Client: The target is the Clostridium spore protease YyaC, possibly a single domain of it: MKCHLSNIKENSEMKDELITYLNNLITEKISIKKYNSITIACIGTDRCTGDSLGPIVGDLLERKKWGNVNIVGSLEYPLHAKNIEERMGCVPDDSLIIGIDACLGDLKSIGCIRIEDKSLHPGAGVNKDLPPVGDISITGIVNLSGCLGFMTLQNTRLYTVIELAKCIANTLSEVIPFVDLNIETEEFMEEIIL

The starting binder is a nanobody, numbered sequentially along its chain: QVQLVESGGGLVQAGGSLRLSCAASGFSISSSTAAWYRQAPGKEREWVAAINSSGSLIKYADSVKGRFTISRDNAKNTVYLQMNSLKPEDTAVYYCYVPADDQYWGQGTQVTVSA

A model of the two together, with the target as the first chain:
Amino acid sequence: MKCHLSNIKENSEMKDELITYLNNLITEKISIKKYNSITIACIGTDRCTGDSLGPIVGDLLERKKWGNVNIVGSLEYPLHAKNIEERMGCVPDDSLIIGIDACLGDLKSIGCIRIEDKSLHPGAGVNKDLPPVGDISITGIVNLSGCLGFMTLQNTRLYTVIELAKCIANTLSEVIPFVDLNIETEEFMEEIIL
Amino acid sequence: QVQLVESGGGLVQAGGSLRLSCAASGFSISSSTAAWYRQAPGKEREWVAAINSSGSLIKYADSVKGRFTISRDNAKNTVYLQMNSLKPEDTAVYYCYVPADDQYWGQGTQVTVSA
């Protein structure tokens, strides 16, 4: 699902559709596999404005102090290609992983959030040996795709990145606290026992 | 001035009902999750119920599921907790919580359930 910032800010129905879509993806994953925690993997660095989306989301979410939710990647401790394999190796196998990253896209997609039922592939164009990150991906389209992608990331307006980061963090804040990781087990146990 | 004000607490017999209200002033709750917490004497504050900004997602603690109902009216900038089939173990100070840009807490309202 892809949604532009302006639609989310101006239309409560569009915001609710984004929240519902993310909740439905999480619920589907939980119905297939048992998870004991959620990990939000915020990929990127603050050395480049266009790549700072993940770290800014991580910084915003660390303030929330949610139980059974692990935030990996922040402005202070970025999650990047050089450390991602080591740091993600410390995440429990029974954690539902939501990957957060910036991307480039077409002109009409700039300023959109994309939520997808797939892993992020860090360094996919450079190093195929890096494991995929996440069971669900949330990406912010920060600028135009094309040749010279790294120069485009360097010239990306920080304002666009911050607005995307705030929207992603708010969307997660509207869903993550409501996830019941034991919903099938606890509901069946209570109904059967009572 | 930004504040959350709880009301509707009181003394009630077991099996009775109360409705708590949490009115926000100085900011809008319409874009934020809201929750109720409670703290019994000598215990840590515990989460009771939560509702997202639109009311499309709601979650309850197991101890209150089926008895309590959280709701909101964004036009009135207010969150509610309907408490039915009250038990003595529900006796606590109930707090409204809104994690907007800052972490806003109400001052609390006492609920006392007599046997």

Where do they meet?

Consultant: The site includes the target's helical residues K15, D16, N23, S173, E174, V175 and F178, plus K64 and V179 in loops. The nanobody's CDR2 and its surroundings gather around F178, CDR1 reaches K15 and E174, and CDR3 meets K64. Every structure and binding effect here is computed, not measured.

Client: In CDR3, P99 has a backbone hydrogen bond with the target's K64. Does the P99Y mutant lose affinity?

Consultant: No, predicted affinity is about preserved. The tyrosine rests against the target's K64 and S173, but the hydrogen bond goes, so the changes may cancel. The starting design remains the incumbent, our best so far.

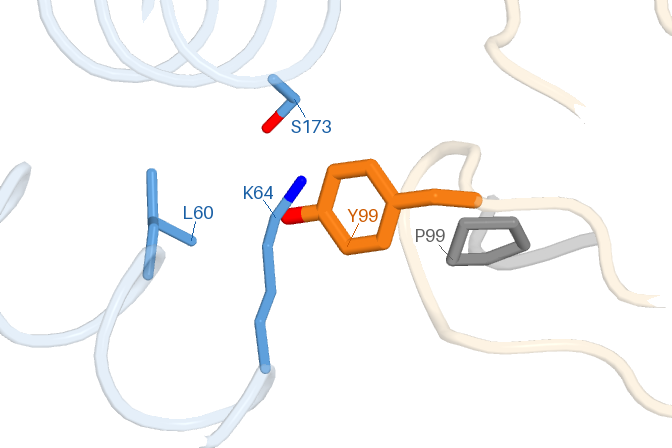
P99Y near the target's K64 and S173, with the old side chain gray, the new one orange and target residues blue. These views use one predicted model apiece and draw its polar contacts as dashes; the text follows the consensus of the predictions, so the two can differ.

Client: In CDR2, A50 lies against the target's F178, while S56 has no steady contact. Does A50F + S56G compromise recognition?

Consultant: Yes, predicted recognition is severely compromised, and no reliable binding arrangement emerges. Phenylalanine may crowd F178, or glycine may loosen the loop; the pair doesn't tell us which.

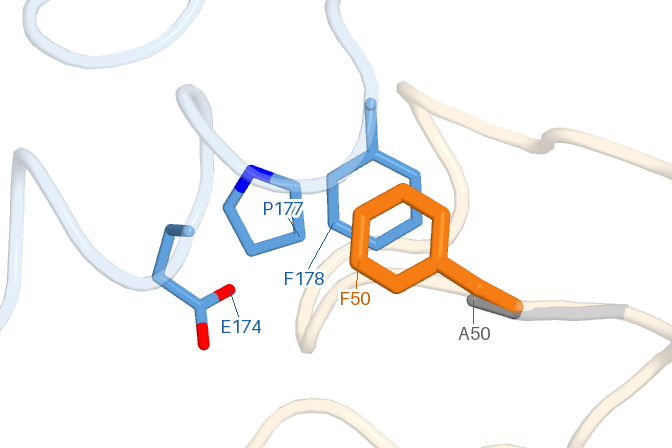
A50F laid onto the earlier design's pose, beside the target's E174, P177 and F178.

Client: Also in CDR2, N52 touches the target's F178, and L57 nestles against N23, V175 and F178. Is the interaction likely to be reinforced by N52D + L57R?

Consultant: No, it is likely badly undermined, and the model cannot place this mutant confidently. Both substitutions put charge beside a largely hydrophobic patch, where shedding water would be costly.

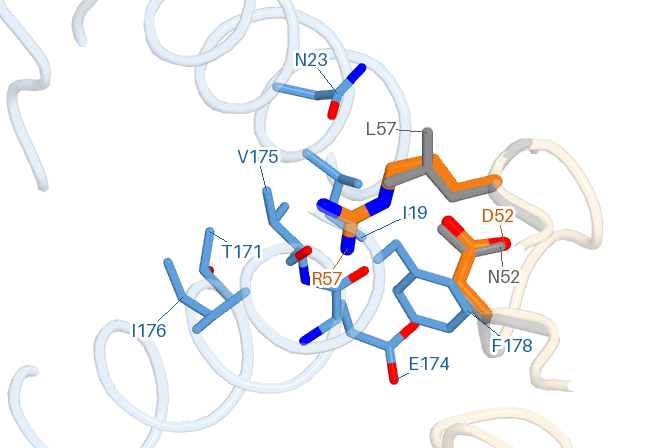
N52D + L57R laid onto the earlier pose, near the target's N23, E174, V175 and F178.

Client: S31, in CDR1, hydrogen-bonds through its backbone to the target's K15. Should we consider S31F a downgrade from the incumbent?

Consultant: No, it is predicted to be essentially a lateral move. The bond persists, presumably because it needs only the main chain, and the ring adds no steady contact.

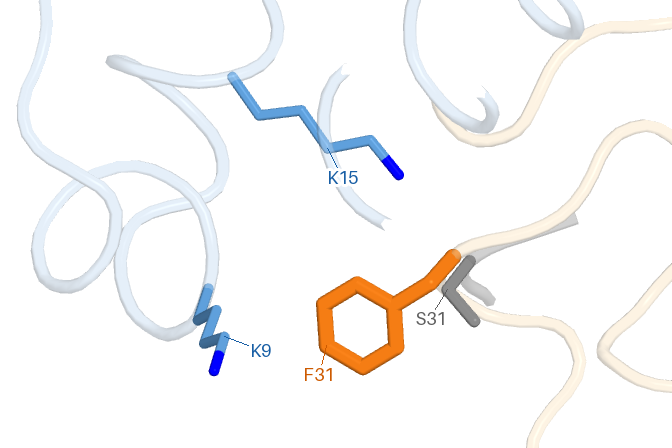
S31F beside the target's K9 and K15.

Client: Back to P99 and its backbone bond with the target's K64. Give me a call on P99D: keep, cut, or indifferent?

Consultant: Keep; predicted binding improves. The aspartate sits against K64 and forms a salt bridge with it. Since tyrosine also touches that lysine without benefit, the complementary charge probably makes the difference. The P99D mutant becomes the incumbent.

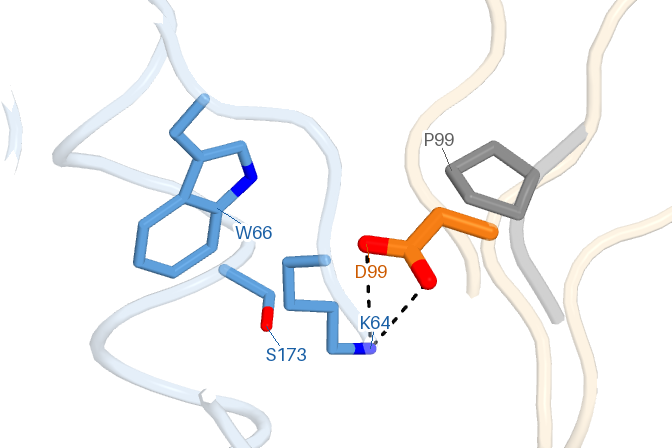
P99D with the target's K64, W66 and S173.

Client: K59, at the end of CDR2, leans on the target's F178 and hydrogen-bonds to the V179 backbone. Does the K59L mutant lose affinity?

Consultant: Yes, the prediction is that affinity is lost. Leucine still touches F178 but cannot bond to V179, and the nanobody's T33 loses its hydrogen bonds to the target's S173 and E174. Lysine seems to do double duty, its hydrocarbon stem covering the ring while its amino group anchors the pose.

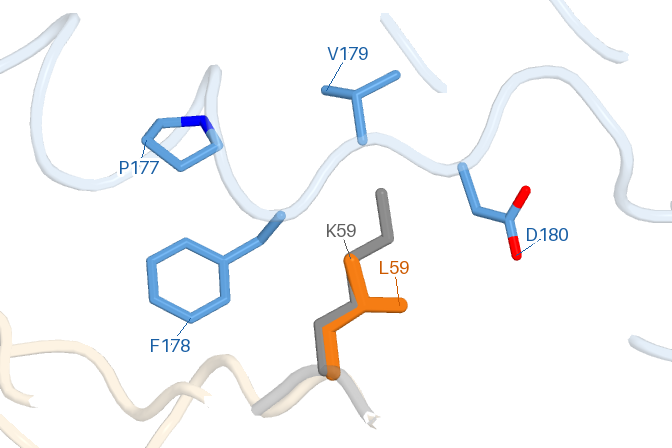
K59L beside the target's F178, V179 and D180.

Client: Take the same lysine, with its F178 and V179 contacts. Does K59P compromise recognition?

Consultant: Yes, severely in the model, which finds no convincing pose. Proline lacks both the reach and the amino group, and it may also distort the nanobody's strand.

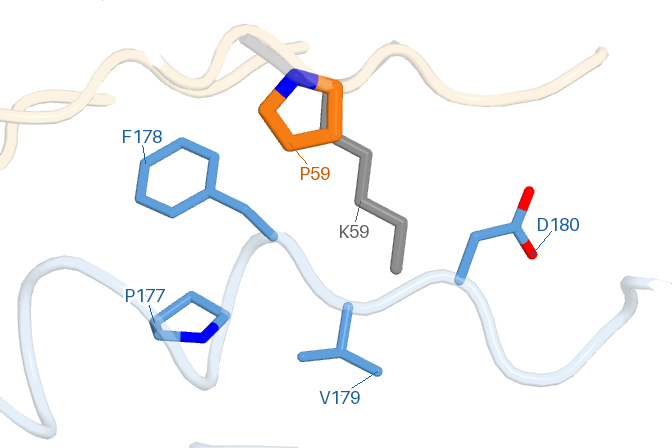
K59P laid onto the earlier pose, near the target's F178, V179 and D180.

Client: N52 rests on the target's F178, and in the incumbent S56 grazes D16. Is the interaction likely to be reinforced by N52D + S56N?

Consultant: No, it is likely greatly undermined, with no dependable pose. N52D now appears in two failed pairs, and its negative charge could repel the target's nearby E174. That makes it a suspect, though it hasn't been tested alone.

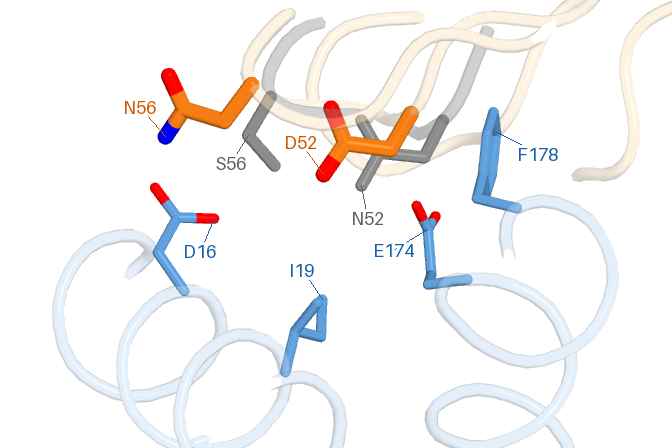
N52D + S56N near the target's D16, E174 and F178.

Client: S32, in CDR1, only brushes the target's E174. Would S32E be a downgrade?

Consultant: No, the prediction amounts to a sideways step. The glutamate makes only glancing contact with the target's N170 and E174, perhaps too little for its charge to matter. The incumbent stays.

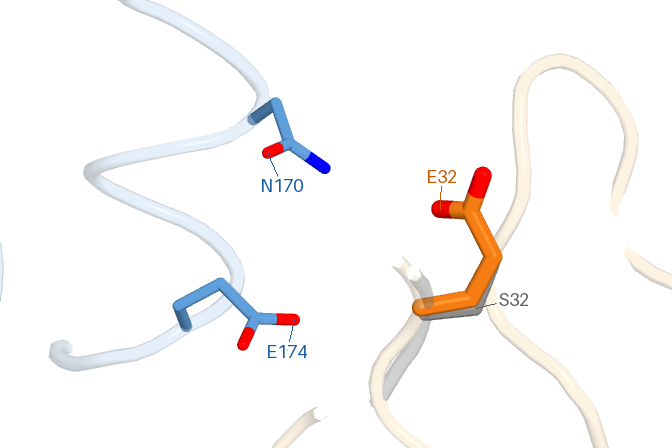
S32E near the target's N170 and E174.

Client: In CDR2, I51 lightly touches the target's F178, as S56 does D16. What about I51L + S56T: keep, cut, or indifferent?

Consultant: Cut; modelled binding worsens. Leucine still skims F178, while threonine has no steady contact. Over in CDR1, S31 and T33 lose their backbone bonds to the target's K15 and E174. A small change in loop shape may shift the whole nanobody, but neither substitution can be singled out.

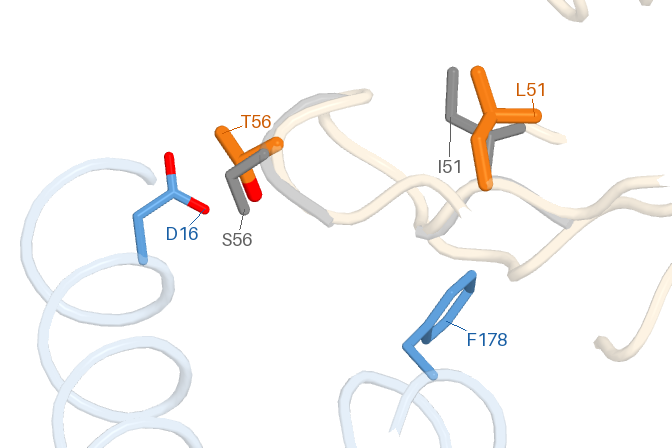
I51L + S56T with the target's D16 and F178.

Client: S31 has its backbone bond to the target's K15, and S53 in CDR2 bonds to E174 through both backbone and side chain. Does the S31Q + S53V mutant lose affinity?

Consultant: Yes, predicted affinity falls sharply, and the pose becomes uncertain. Valine has no hydroxyl to offer the E174 carboxylate. Since position 31 tolerates phenylalanine, S53V is the likelier cause, though that is an inference.

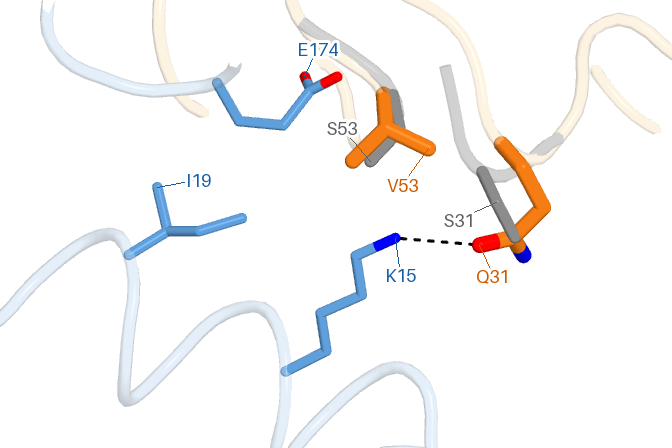
S31Q + S53V near the target's K15, I19 and E174.

Client: Staying with S31 and its bond to the target's K15, does S31A compromise recognition?

Consultant: No, predicted recognition is essentially unaffected, and the incumbent stands. The backbone bond survives with alanine as with phenylalanine, suggesting that the serine side chain contributes little.

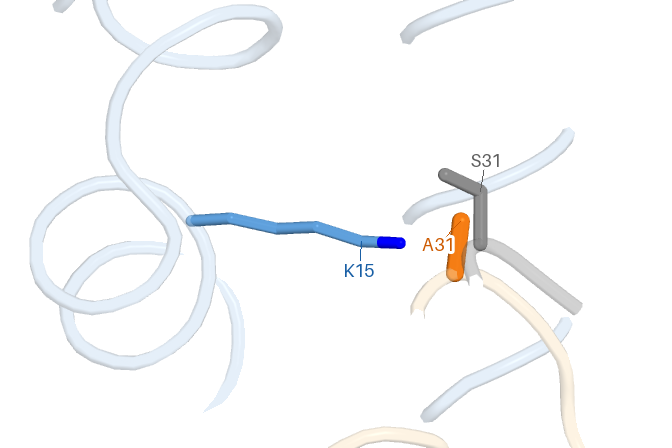
S31A beside the target's K15.

Client: L57 sits against the target's N23, V175 and F178. Is the interaction likely to be reinforced by L57I?

Consultant: No, it is likely heavily undermined. Isoleucine touches the same residues, yet S31 loses its backbone bond to the target's K15, and T33 loses bonds to S173 and E174. The local contacts don't explain so large a drop. Branching closer to the backbone may change how the nanobody seats itself.

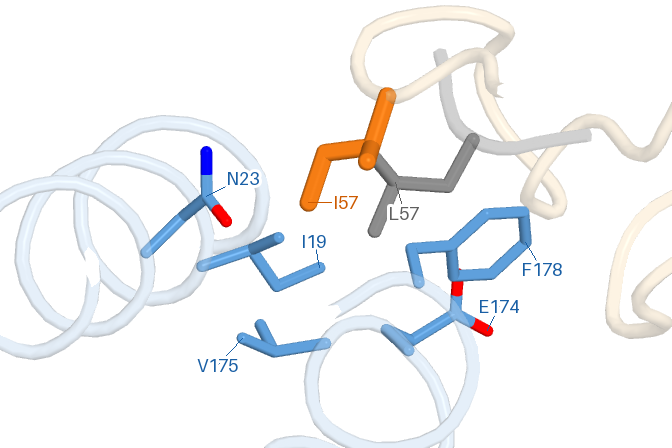
L57I among the target's I19, N23, V175 and F178.

Client: L57 has those same partners, and its neighbor I58 just grazes the target's F178. Should L57E + I58V be considered a downgrade?

Consultant: Yes, a major predicted downgrade, with no trustworthy pose. Glutamate would bring charge to a hydrophobic patch near the target's acidic E174. That fits the apparent sensitivity of position 57, although I58V may contribute.

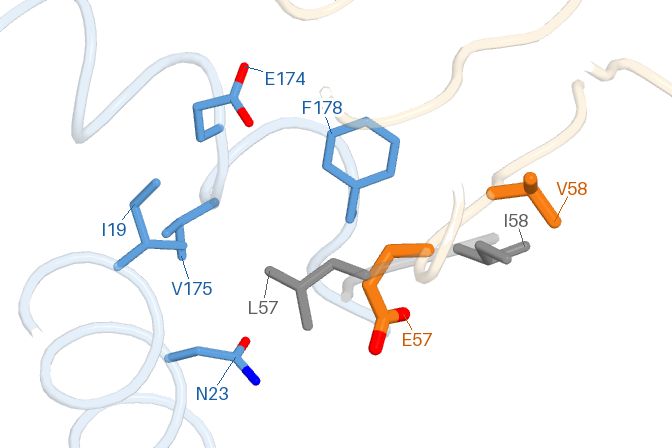
L57E + I58V near the target's N23, E174, V175 and F178.

Client: A50 touches the target's F178, and in the incumbent Q103 of CDR3 hydrogen-bonds to the R63 backbone. Your call on A50I + Q103D: keep, cut, or indifferent?

Consultant: Keep; computed binding improves, making this the incumbent. Isoleucine lies against F178, and may fill space that alanine leaves open without the bulk of phenylalanine. Aspartate gives up the hydrogen bond and only brushes R63, though its charge could suit the target's basic R63 and K64. Neither substitution can take the credit alone.

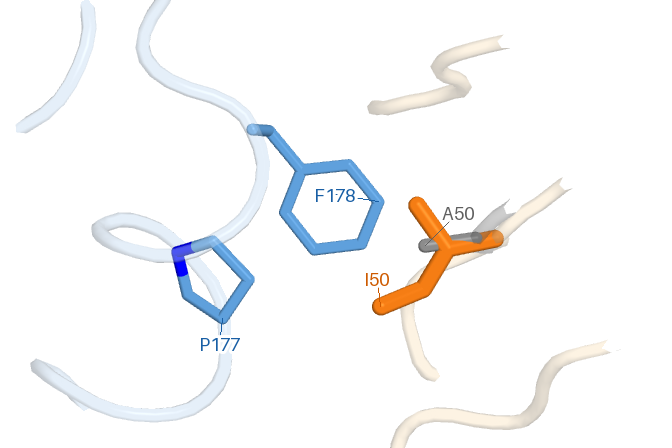
A50I beside the target's P177 and F178.

Client: Which design comes out best overall?

Consultant: The one carrying A50I + P99D + Q103D. It is predicted to bind far better than the start, with moderate confidence in the modelled interface. Its sequence is: QVQLVESGGGLVQAGGSLRLSCAASGFSISSSTAAWYRQAPGKEREWVAIINSSGSLIKYADSVKGRFTISRDNAKNTVYLQMNSLKPEDTAVYYCYVDADDDYWGQGTQVTVSA

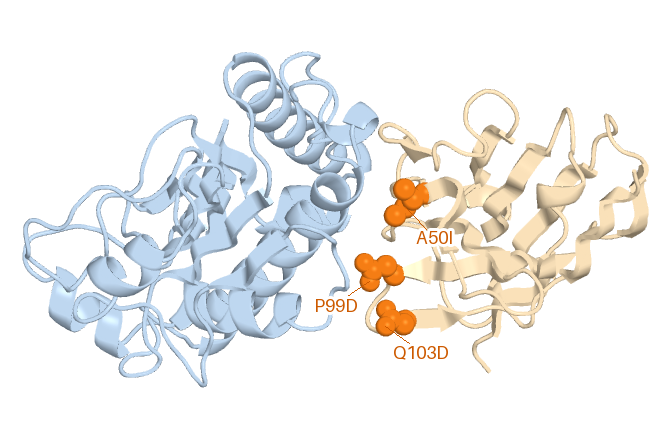
The final complex, with the target pale blue, the binder pale orange and the side chains that differ from the start as orange spheres.

Client: So what does this target want from a binder?

Consultant: The predictions favor a close fit around the target's F178, supplied by the nanobody's T33, I50, N52, L57 and K59. At 57 they favor leucine specifically, and at 59 a lysine that both covers the ring and reaches the V179 backbone. A medium-sized aliphatic residue appears to suit 50, though the evidence comes from paired substitutions.

Around that core, the favored design offers hydroxyls from T33 and S53 to the target's E174, a hydrogen bond from S54 to D16, and an acidic side chain at 99 to pair with K64, the only gain traced to a single substitution. The nanobody's positions 31 and 32 look permissive, but show no benefit from the changes tried.

The predictions argue against isoleucine at 57 and against leucine or proline at 59. More tentatively, since these come in pairs, avoid charge at 52 or 57, an aromatic ring at 50, and losing the hydroxyl at 53. Even conservative changes in CDR2 deserve caution, because they can cost hydrogen bonds over in CDR1.